# An antibody Fv on the helices of FliT

FliT is a small bacterial flagellar protein, best known as an export chaperone for the filament-cap protein FliD. The chain studied here may be one domain of it. Every structure and every verdict on binding below was computed, not measured, so whether any of these antibodies binds FliT is unknown.

Target (FliT): MNVDHHLARELAHIRVMIAQLEHLVREDDARWTSLVTTPDYWRARINEILATGLPPALEPPIRALLARLDTIRASRS

Starting antibody Fv (VH and VL): VH: EVQLQQSGAELVRPGALVKLSCKASGFTFTDHFMHWVKQRPEQGLELIGWILPGSGNTIYDPKFQDKASITADTSSNTAYLQLSSLTSEDTAVYYCARRFYSSFDYWGQGTTLTVSS VL: DIKMTQSPSSMSASLGESVTITCKASRDVSSFLSWYQQKPWKSPKTLIYYASNLADGVPSRFSGSGSGQDYSLTISSLESDDTATYYCLQSYAVPPTFGSGTKLELK

Here is the predicted structure of the unmutated complex.
């Protein structure tokens, strides 16, 4: 499989799902605490991308996604 | 070369517990989600759950929440599926599969579990 | 959970014909759909990822199409080696879910 082909699609998917999780957290919806919506799951998806070797141009967008996940995790406590 | 080598066939009695294994090689085990999939005769594929071995984070399909336990040993590059309180409904072939982004790109050869009284 | 309605459940076709297998998702899966081929007593093999991309080593007579909720796998110029069960998988929502399978037999 072509890594560049996957990379753009996977990032777009992760971004959409993080936005959805942020929305659920703002509404205090019980669904955001499920395993499928936890920040750790989406962090793991980003780490898979990082393991494949990342073009420098994608580092800032990826760090922004990680920062958003950190904010979501902090709101959990 | 990516390989997923699963443990051998099991014949067990109802009520027992069994632990199936999937040994990975040819890739960084800690970086890929490992899934377990059940297939009964004349039936389709059912996702049981998965683990990210590097973190131990696990996720289960609700149908298997009280049946299955997924673990990984990063020192041996091996994922495990433990099934408890076995019944005839647990008789199936069990596959491990590596996730690569949004698809399963490598599958183990399958382990046949037979639950017989 | 997203339900995948796969059809037909089984079919027969002749060498050289074309067949189309469909999967309908209960919600939009945004082309995060893959197709797998499973021969008897064998593990599944990836055919198509991201709705329309051929996996490495898959013959070009396999093609995938669709978007949103509706997806298709087309096999043209059928060969005897294509006798298998075919499954779709959505991986947009968690948990990922399989279609029920389509058993293809050659006459």

Residues are numbered sequentially along each chain as shown. The starting antibody was modelled on two helical stretches of FliT. The first offered H6, R9, E10, H13 and M17, with M1 in a loop just before it; the second offered Y41, A44, R45, E48, A51 and T52. The site is therefore a mixture of greasy patches, an aromatic ring and charges of both signs. VH lay mostly over the second stretch and VL over the first, while CDR-H3 reached both.

## CDR-H3 and the light chain, around M1, R9 and H13

Step 1 combined VH F100Y, VH D105E and VL Y50F. In CDR-H3, F100 packed against the target's M1, while D105 had no steady contact. In CDR-L2, Y50 lay against R9. Against the target, the triple variant was predicted to perform worse than the baseline, which stayed unchanged. The new side chains could not be placed with confidence, so contacts do not explain the result. Two of the swaps altered only a hydroxyl group, which suggests that small polar changes may matter here.

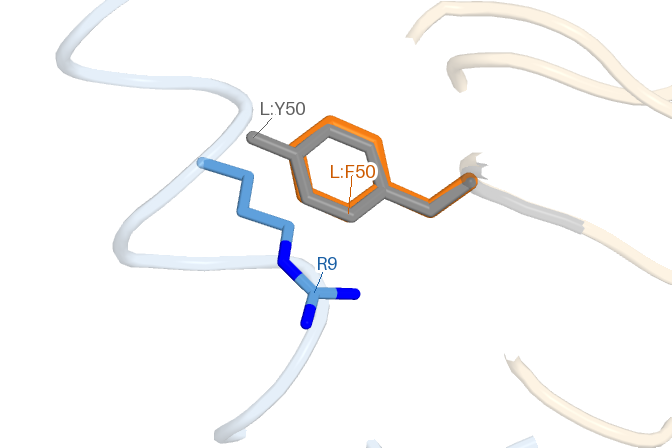
Close-up of VL Y50F laid onto the earlier design's pose, with the old side chain in gray, the new one in orange and the target's R9 in blue. Here and below, any dashes link polar atoms that lie close in one sampled model; the discussion ignores those that don't recur across predictions.

Step 2 joined VH F100L to VL Y50R, replacing the same two aromatic residues beside M1 and R9. It was a pair whose computed consequence for binding was a large loss, and the baseline was kept. No reliable placement emerged for either new residue. One plausible factor is charge, since an arginine at VL 50 would sit near the target's own R9.

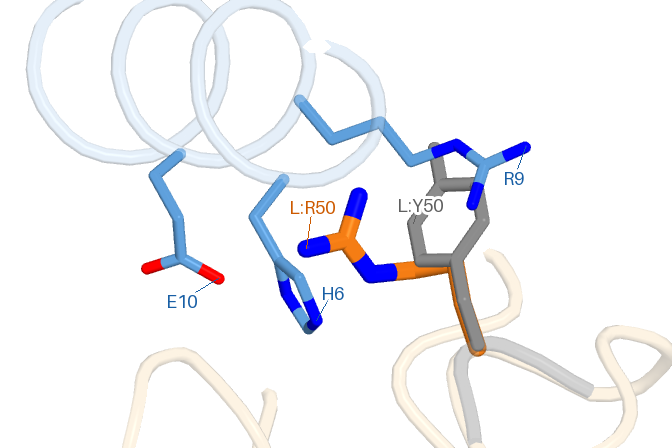
Close-up of VL Y50R laid onto the earlier design's pose, with the target's H6, R9 and E10.

Step 3 paired VL Y50E with VL Y92M. Y92, in CDR-L3, packed against H13 and M17, and its backbone hydrogen-bonded to H13. The pair was predicted to push binding sharply downward, and neither mutation was kept. A glutamate at VL 50 might have been expected to suit R9, yet the prediction gave no sign of it. Both mutations removed an aromatic ring, a likely shared cost, though the modelled contacts were too uncertain to confirm this.

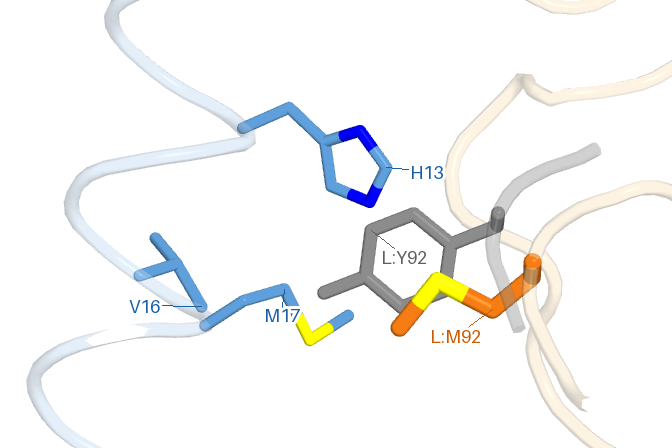
Close-up of VL Y92M laid onto the earlier design's pose, with the target's H13, V16 and M17.

## CDR-H1 and CDR-H3, from A51 to E10

Step 4 brought together VH D31N, in CDR-H1, and VH F100D. D31 rested against A51, and F100 against M1. With both changes, the binder was expected to hold the target far less avidly, and the baseline did not move. The new contacts could not be resolved. Aspartate offers no greasy surface to M1, which may have contributed, but the pair does not separate the two effects.

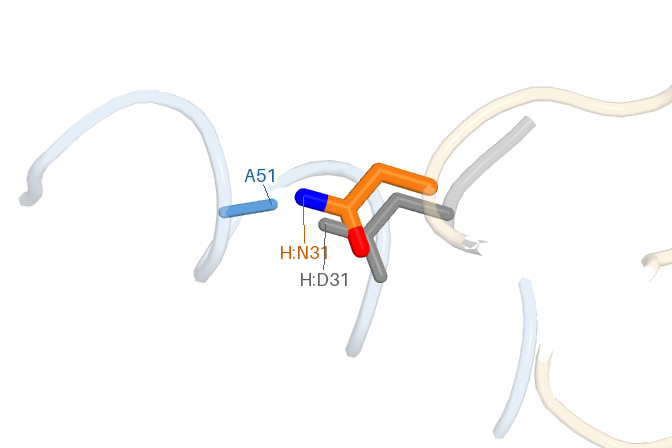
Close-up of VH D31N laid onto the earlier design's pose, with the target's A51.

Step 5 made four mutations: VH D31N again, VH N57L, VH Y101L and VL S31E. In CDR-H2, N57 made only marginal contact with D40. In CDR-H3, Y101 packed against H6 and E10, hydrogen-bonded to T52, and formed a backbone hydrogen bond to E48. VL S31, in CDR-L1, had no steady contact. The combination was annotated as affinity-enhancing by prediction, and all four mutations entered the baseline.

N31 stayed against A51, L57 packed against D40, and L101 kept H6 and E10 but lost both hydrogen bonds. VL E31 formed a salt bridge with R9, while the unchanged VH R99 gained salt bridges with E10 and E48 and packed against R45. These new pairings of opposite charges probably helped, though no single mutation can be credited.

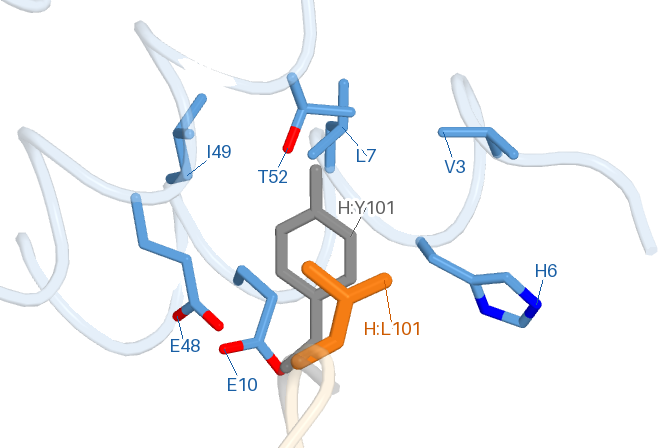
Close-up of VH Y101L, with the target's V3, H6, L7, E10, E48, I49 and T52.

Step 6 tested VH L101F with VL F32K. L101 packed against H6 and E10; F32, in CDR-L1, packed against R9 and H13. Under this pair, interaction with the target was predicted to be disfavoured, and the baseline held. F101 touched more of the target, adding L7, I49 and T52 and a backbone hydrogen bond to E48. K32 formed a salt bridge with E10 and kept H13, but lay near the like-charged R45. F100 regained M1. Meanwhile R99 lost its salt bridges and its packing on R45, a likely reason that the added contacts did not pay.

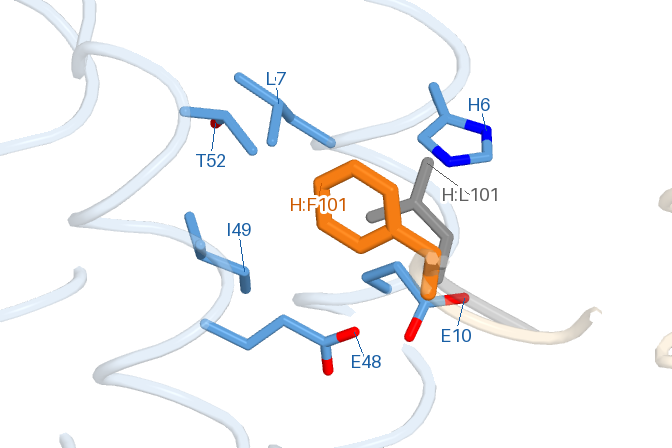
Close-up of VH L101F, with the target's H6, L7, E10, E48, I49 and T52.

## The charged patch: E10, R45 and E48

Step 7 combined VH L52F, VH R99Q and VL Y92K. L52, in CDR-H2, packed against A44. R99 bridged E10 and E48 while also packing against the like-charged R45, and Y92 held H13 and M17. Against the target, this variant was predicted to perform worse than the baseline, so nothing was adopted. F52 reached N47 as well as A44, and K92 kept H13 but lost M17. Elsewhere, S102 hydrogen-bonded to R45 and VL V94 packed against V36. Q99 kept only a hydrogen bond to E48; being uncharged, it could not replace the salt bridges, which may account for part of the loss.

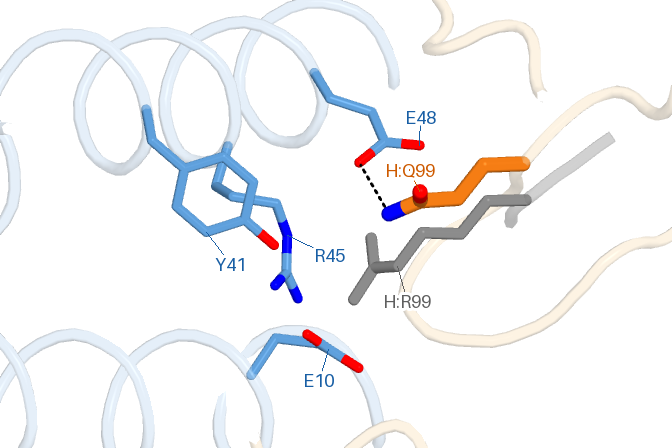
Close-up of VH R99Q, with the target's E10, Y41, R45 and E48.

Step 8 put VH L101I, VH S102P and VL Y50L together. L101 packed against H6 and E10, and S102 hydrogen-bonded to E10. By now VL Y50 packed against H6 and R9 and hydrogen-bonded to E10. It was a trio whose computed consequence was a large drop in binding, and the baseline stayed as it was. The new contacts were too uncertain to read. Proline and leucine both lack the hydroxyl of the residues they replaced, so lost hydrogen bonds to E10 are a possible cause.

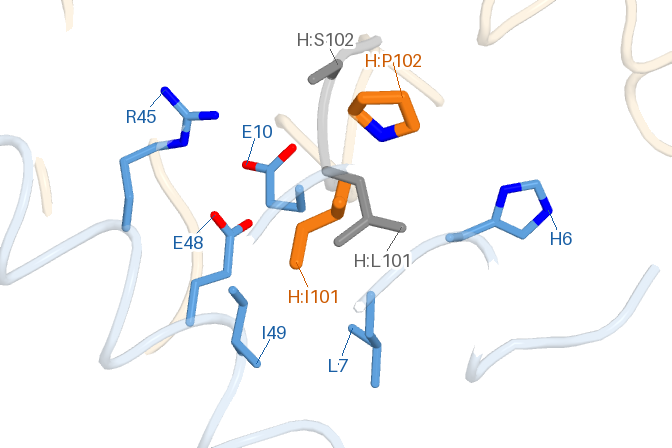
Close-up of VH L101I and VH S102P, with the target's H6, L7, E10, R45, E48 and I49.

Step 9 joined VH R99S to VH L101V, changing the residue that bridged E10 and E48 and its neighbour against H6 and E10. The prediction moved binding steeply downward, and neither mutation was retained. No trustworthy contacts were modelled for the replacements. Serine carries no positive charge to offer the two glutamates, a probable contributor.

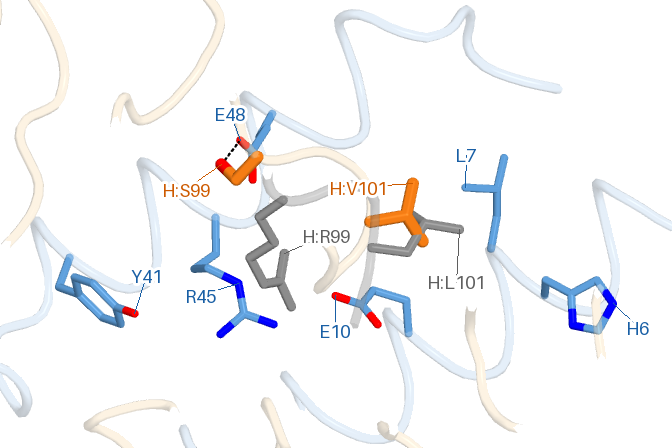
Close-up of VH R99S and VH L101V, with the target's H6, L7, E10, Y41, R45 and E48.

## CDR-H1 and CDR-H2 over Y41, with CDR-L2 and CDR-L3

Step 10 made VH F33E, VH L52V and VL N53D. F33, in CDR-H1, packed against Y41, A44 and R45; L52 covered A44; and N53, in CDR-L2, made only marginal contact with R9. With these changes, the binder was expected to hold the target more avidly, and all three joined the baseline.

E33 hydrogen-bonded to Y41 and still packed against it, V52 kept A44, and D53 hydrogen-bonded to H6. VH I59 gained V36. In exchange, L57 lost D40, VL Y49 lost H6 and VL V94 lost Y41. The new polar contacts may have outweighed the lost packing.

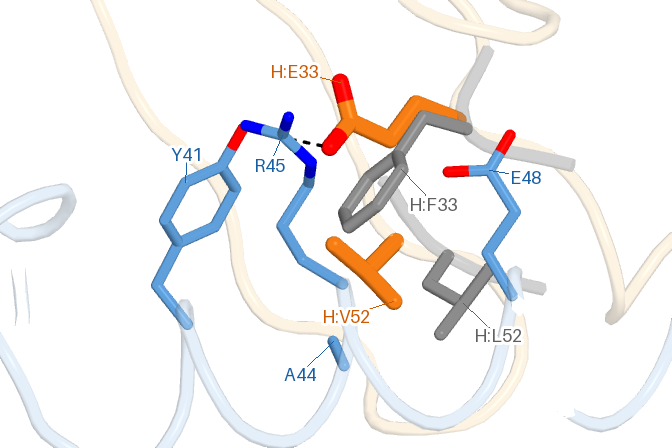
Close-up of VH F33E and VH L52V, with the target's Y41, A44, R45 and E48.

Step 11 tried VH N31A with VL Y50L. N31 packed against A51, while Y50 packed against H6 and R9 and hydrogen-bonded to E10. The pair was annotated as affinity-preserving by prediction, about level with the baseline, and was not adopted. A31 kept only slight contact with E48 and A51. L50 still covered H6 and R9 but lost the bond to E10. VH L101 gained L7, VL Y49 regained H6, and E33 no longer packed against Y41. Gains and losses may simply have cancelled out.

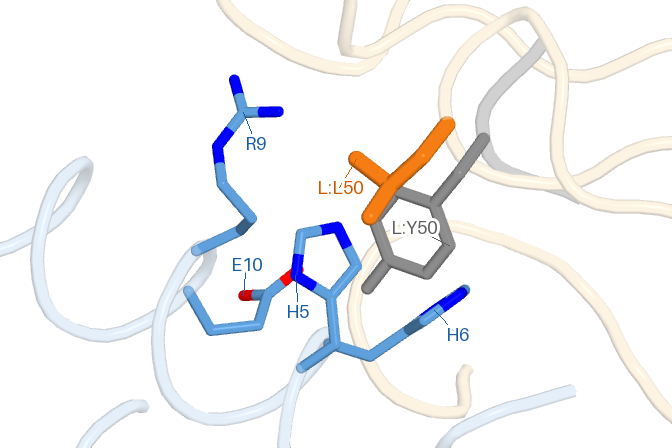
Close-up of VL Y50L, with the target's H5, H6, R9 and E10.

Step 12 exchanged one greasy residue for another at two positions, VH L57I and VL V94L. L57 packed against Y41, and V94, in CDR-L3, against V36 and W42. Under this pair, interaction with the target was predicted to be favoured, and both mutations entered the baseline. I57 touched D40 as well as Y41, and L94 kept its partners while adding Y41; V52 lost A44. Leucine's greater size probably helped it reach Y41, although the pair was never split.

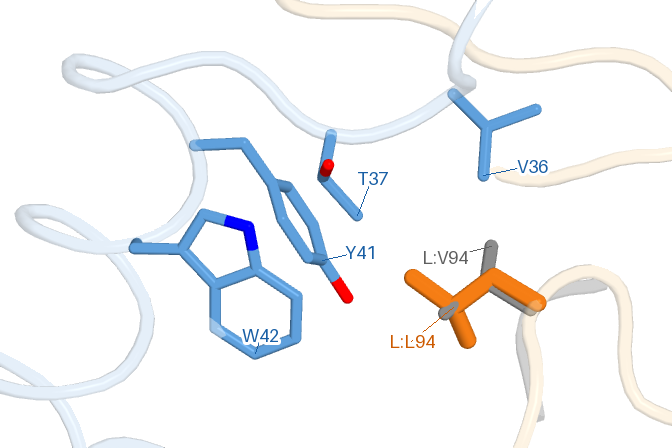
Close-up of VL V94L, with the target's V36, T37, Y41 and W42.

## CDR-H3 and its neighbours

Step 13 changed four positions: VH R99V, VH L101I, VL Y50D and VL L94I. R99 formed a salt bridge with E48 and packed against R45, and L101 now lay against M1 and H6. Y50 held H6, R9 and E10, while L94 covered V36, Y41 and W42. Against the target, the variant was predicted to perform far worse than the baseline, which was left alone. The new side chains had no dependable placement. Valine cannot form a salt bridge with E48, a likely part of the cost.

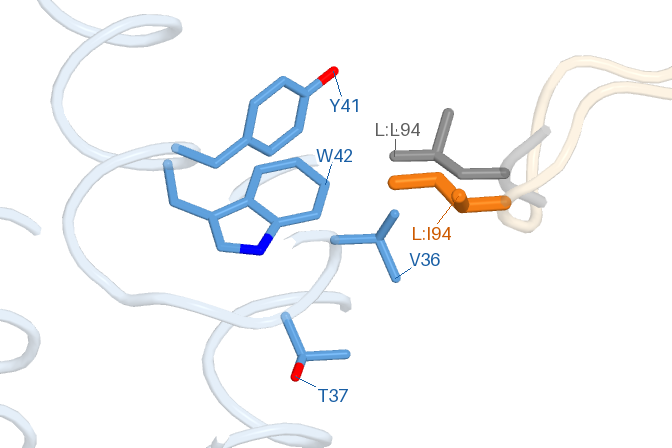
Close-up of VL L94I, with the target's V36, T37, Y41 and W42.

Step 14 combined VH E33I, VH I59W and VH F100I. E33 hydrogen-bonded to and packed against Y41, though near the like-charged E48; I59 covered V36 and Y41; and F100 touched T52. It was a trio whose computed consequence was weaker binding, and the baseline remained.

I33 packed against Y41, A44 and R45, with a backbone hydrogen bond to E48. W59 found no steady contact, and I100 made only slight contact with M1. R99 exchanged its salt bridge for a hydrogen bond to Y41, V52 moved from Y41 to A44, I57 lost Y41, and VL Y50 packed against E10. Tryptophan may have been too bulky for position 59.

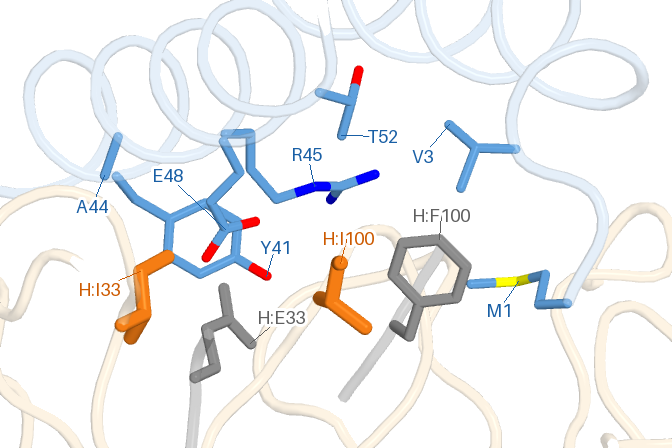
Close-up of VH E33I and VH F100I, with the target's M1, V3, Y41, A44, R45, E48 and T52.

Step 15 paired VH R99S with VH F100I, replacing the partner of E48 and the ring against T52. The prediction pushed binding downward, and neither mutation was kept. S99 had no steady contact. I100 packed against M1 and V3, L101 exchanged H6 for V3, S102 hydrogen-bonded to R45, VL Y50 gained M1, and VL L94 lost V36. The missing positive charge at position 99 is again a plausible reason.

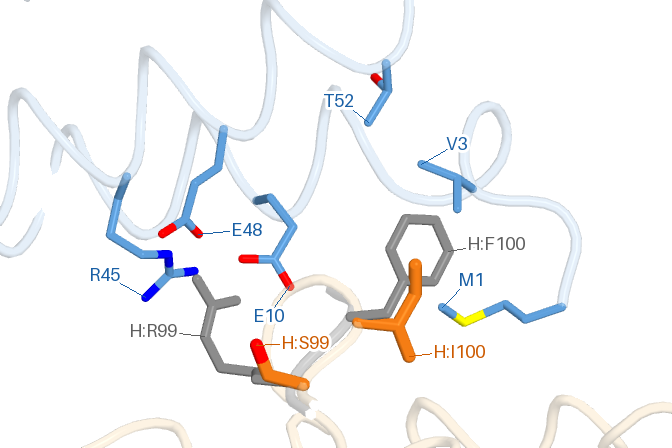
Close-up of VH F100I and VH R99S, with the target's M1, V3, E10, R45, E48 and T52.

## The whole interface

The best design overall was the baseline set at step 12. It was predicted to bind far better than the start, with moderate confidence in its modelled interface. It carried VH D31N, F33E, L52V, N57I and Y101L, and VL S31E, N53D and V94L.

Best design (VH and VL): VH: EVQLQQSGAELVRPGALVKLSCKASGFTFTNHEMHWVKQRPEQGLELIGWIVPGSGITIYDPKFQDKASITADTSSNTAYLQLSSLTSEDTAVYYCARRFLSSFDYWGQGTTLTVSS VL: DIKMTQSPSSMSASLGESVTITCKASRDVSEFLSWYQQKPWKSPKTLIYYASDLADGVPSRFSGSGSGQDYSLTISSLESDDTATYYCLQSYALPPTFGSGTKLELK

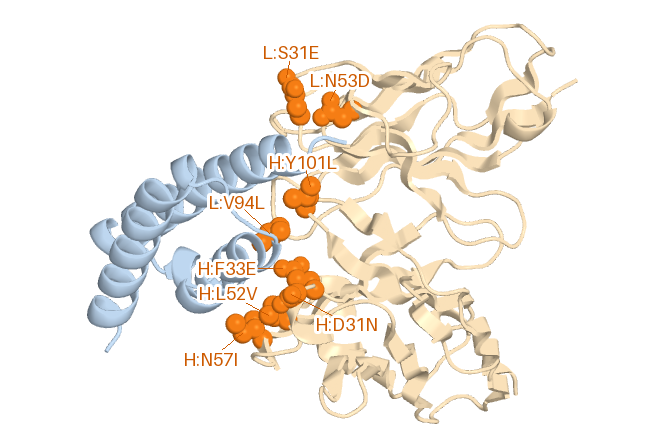
The whole complex, with the target in pale blue, the binder in pale orange and the side chains that differ from the start as orange spheres.

## What this target wants from a binder

Since mutations always came in groups, these lessons are leanings, not proofs.

The predictions favor a positive charge at VH 99, facing E48 and sometimes E10. Glutamine, serine and valine there all appeared in losing variants. They also favor phenylalanine at VH 100, where tyrosine, leucine, aspartate and isoleucine never accompanied a gain. At VH 101, leucine against H6 did best; phenylalanine, isoleucine and valine all came with losses.

Around Y41, the predictions favor modest greasy side chains at VH 52, 57 and 59, and a glutamate at VH 33 that can hydrogen-bond to the ring's residue. Larger aromatics at 52 and 59 came with losses.

On the light chain, the predictions favor aromatic residues at 32 and 92 over H13, and leucine at 94 against V36, Y41 and W42. Tyrosine at 50 is the safest choice. Leucine held level there once but failed in other company, and charged residues of either sign came with large losses. Acidic residues at 31 and 53 suit R9 and H6.

What to avoid, on this evidence, is giving up the charge at VH 99, or trading the aromatic residues that face M1, T52, R9 and H13 for charged ones.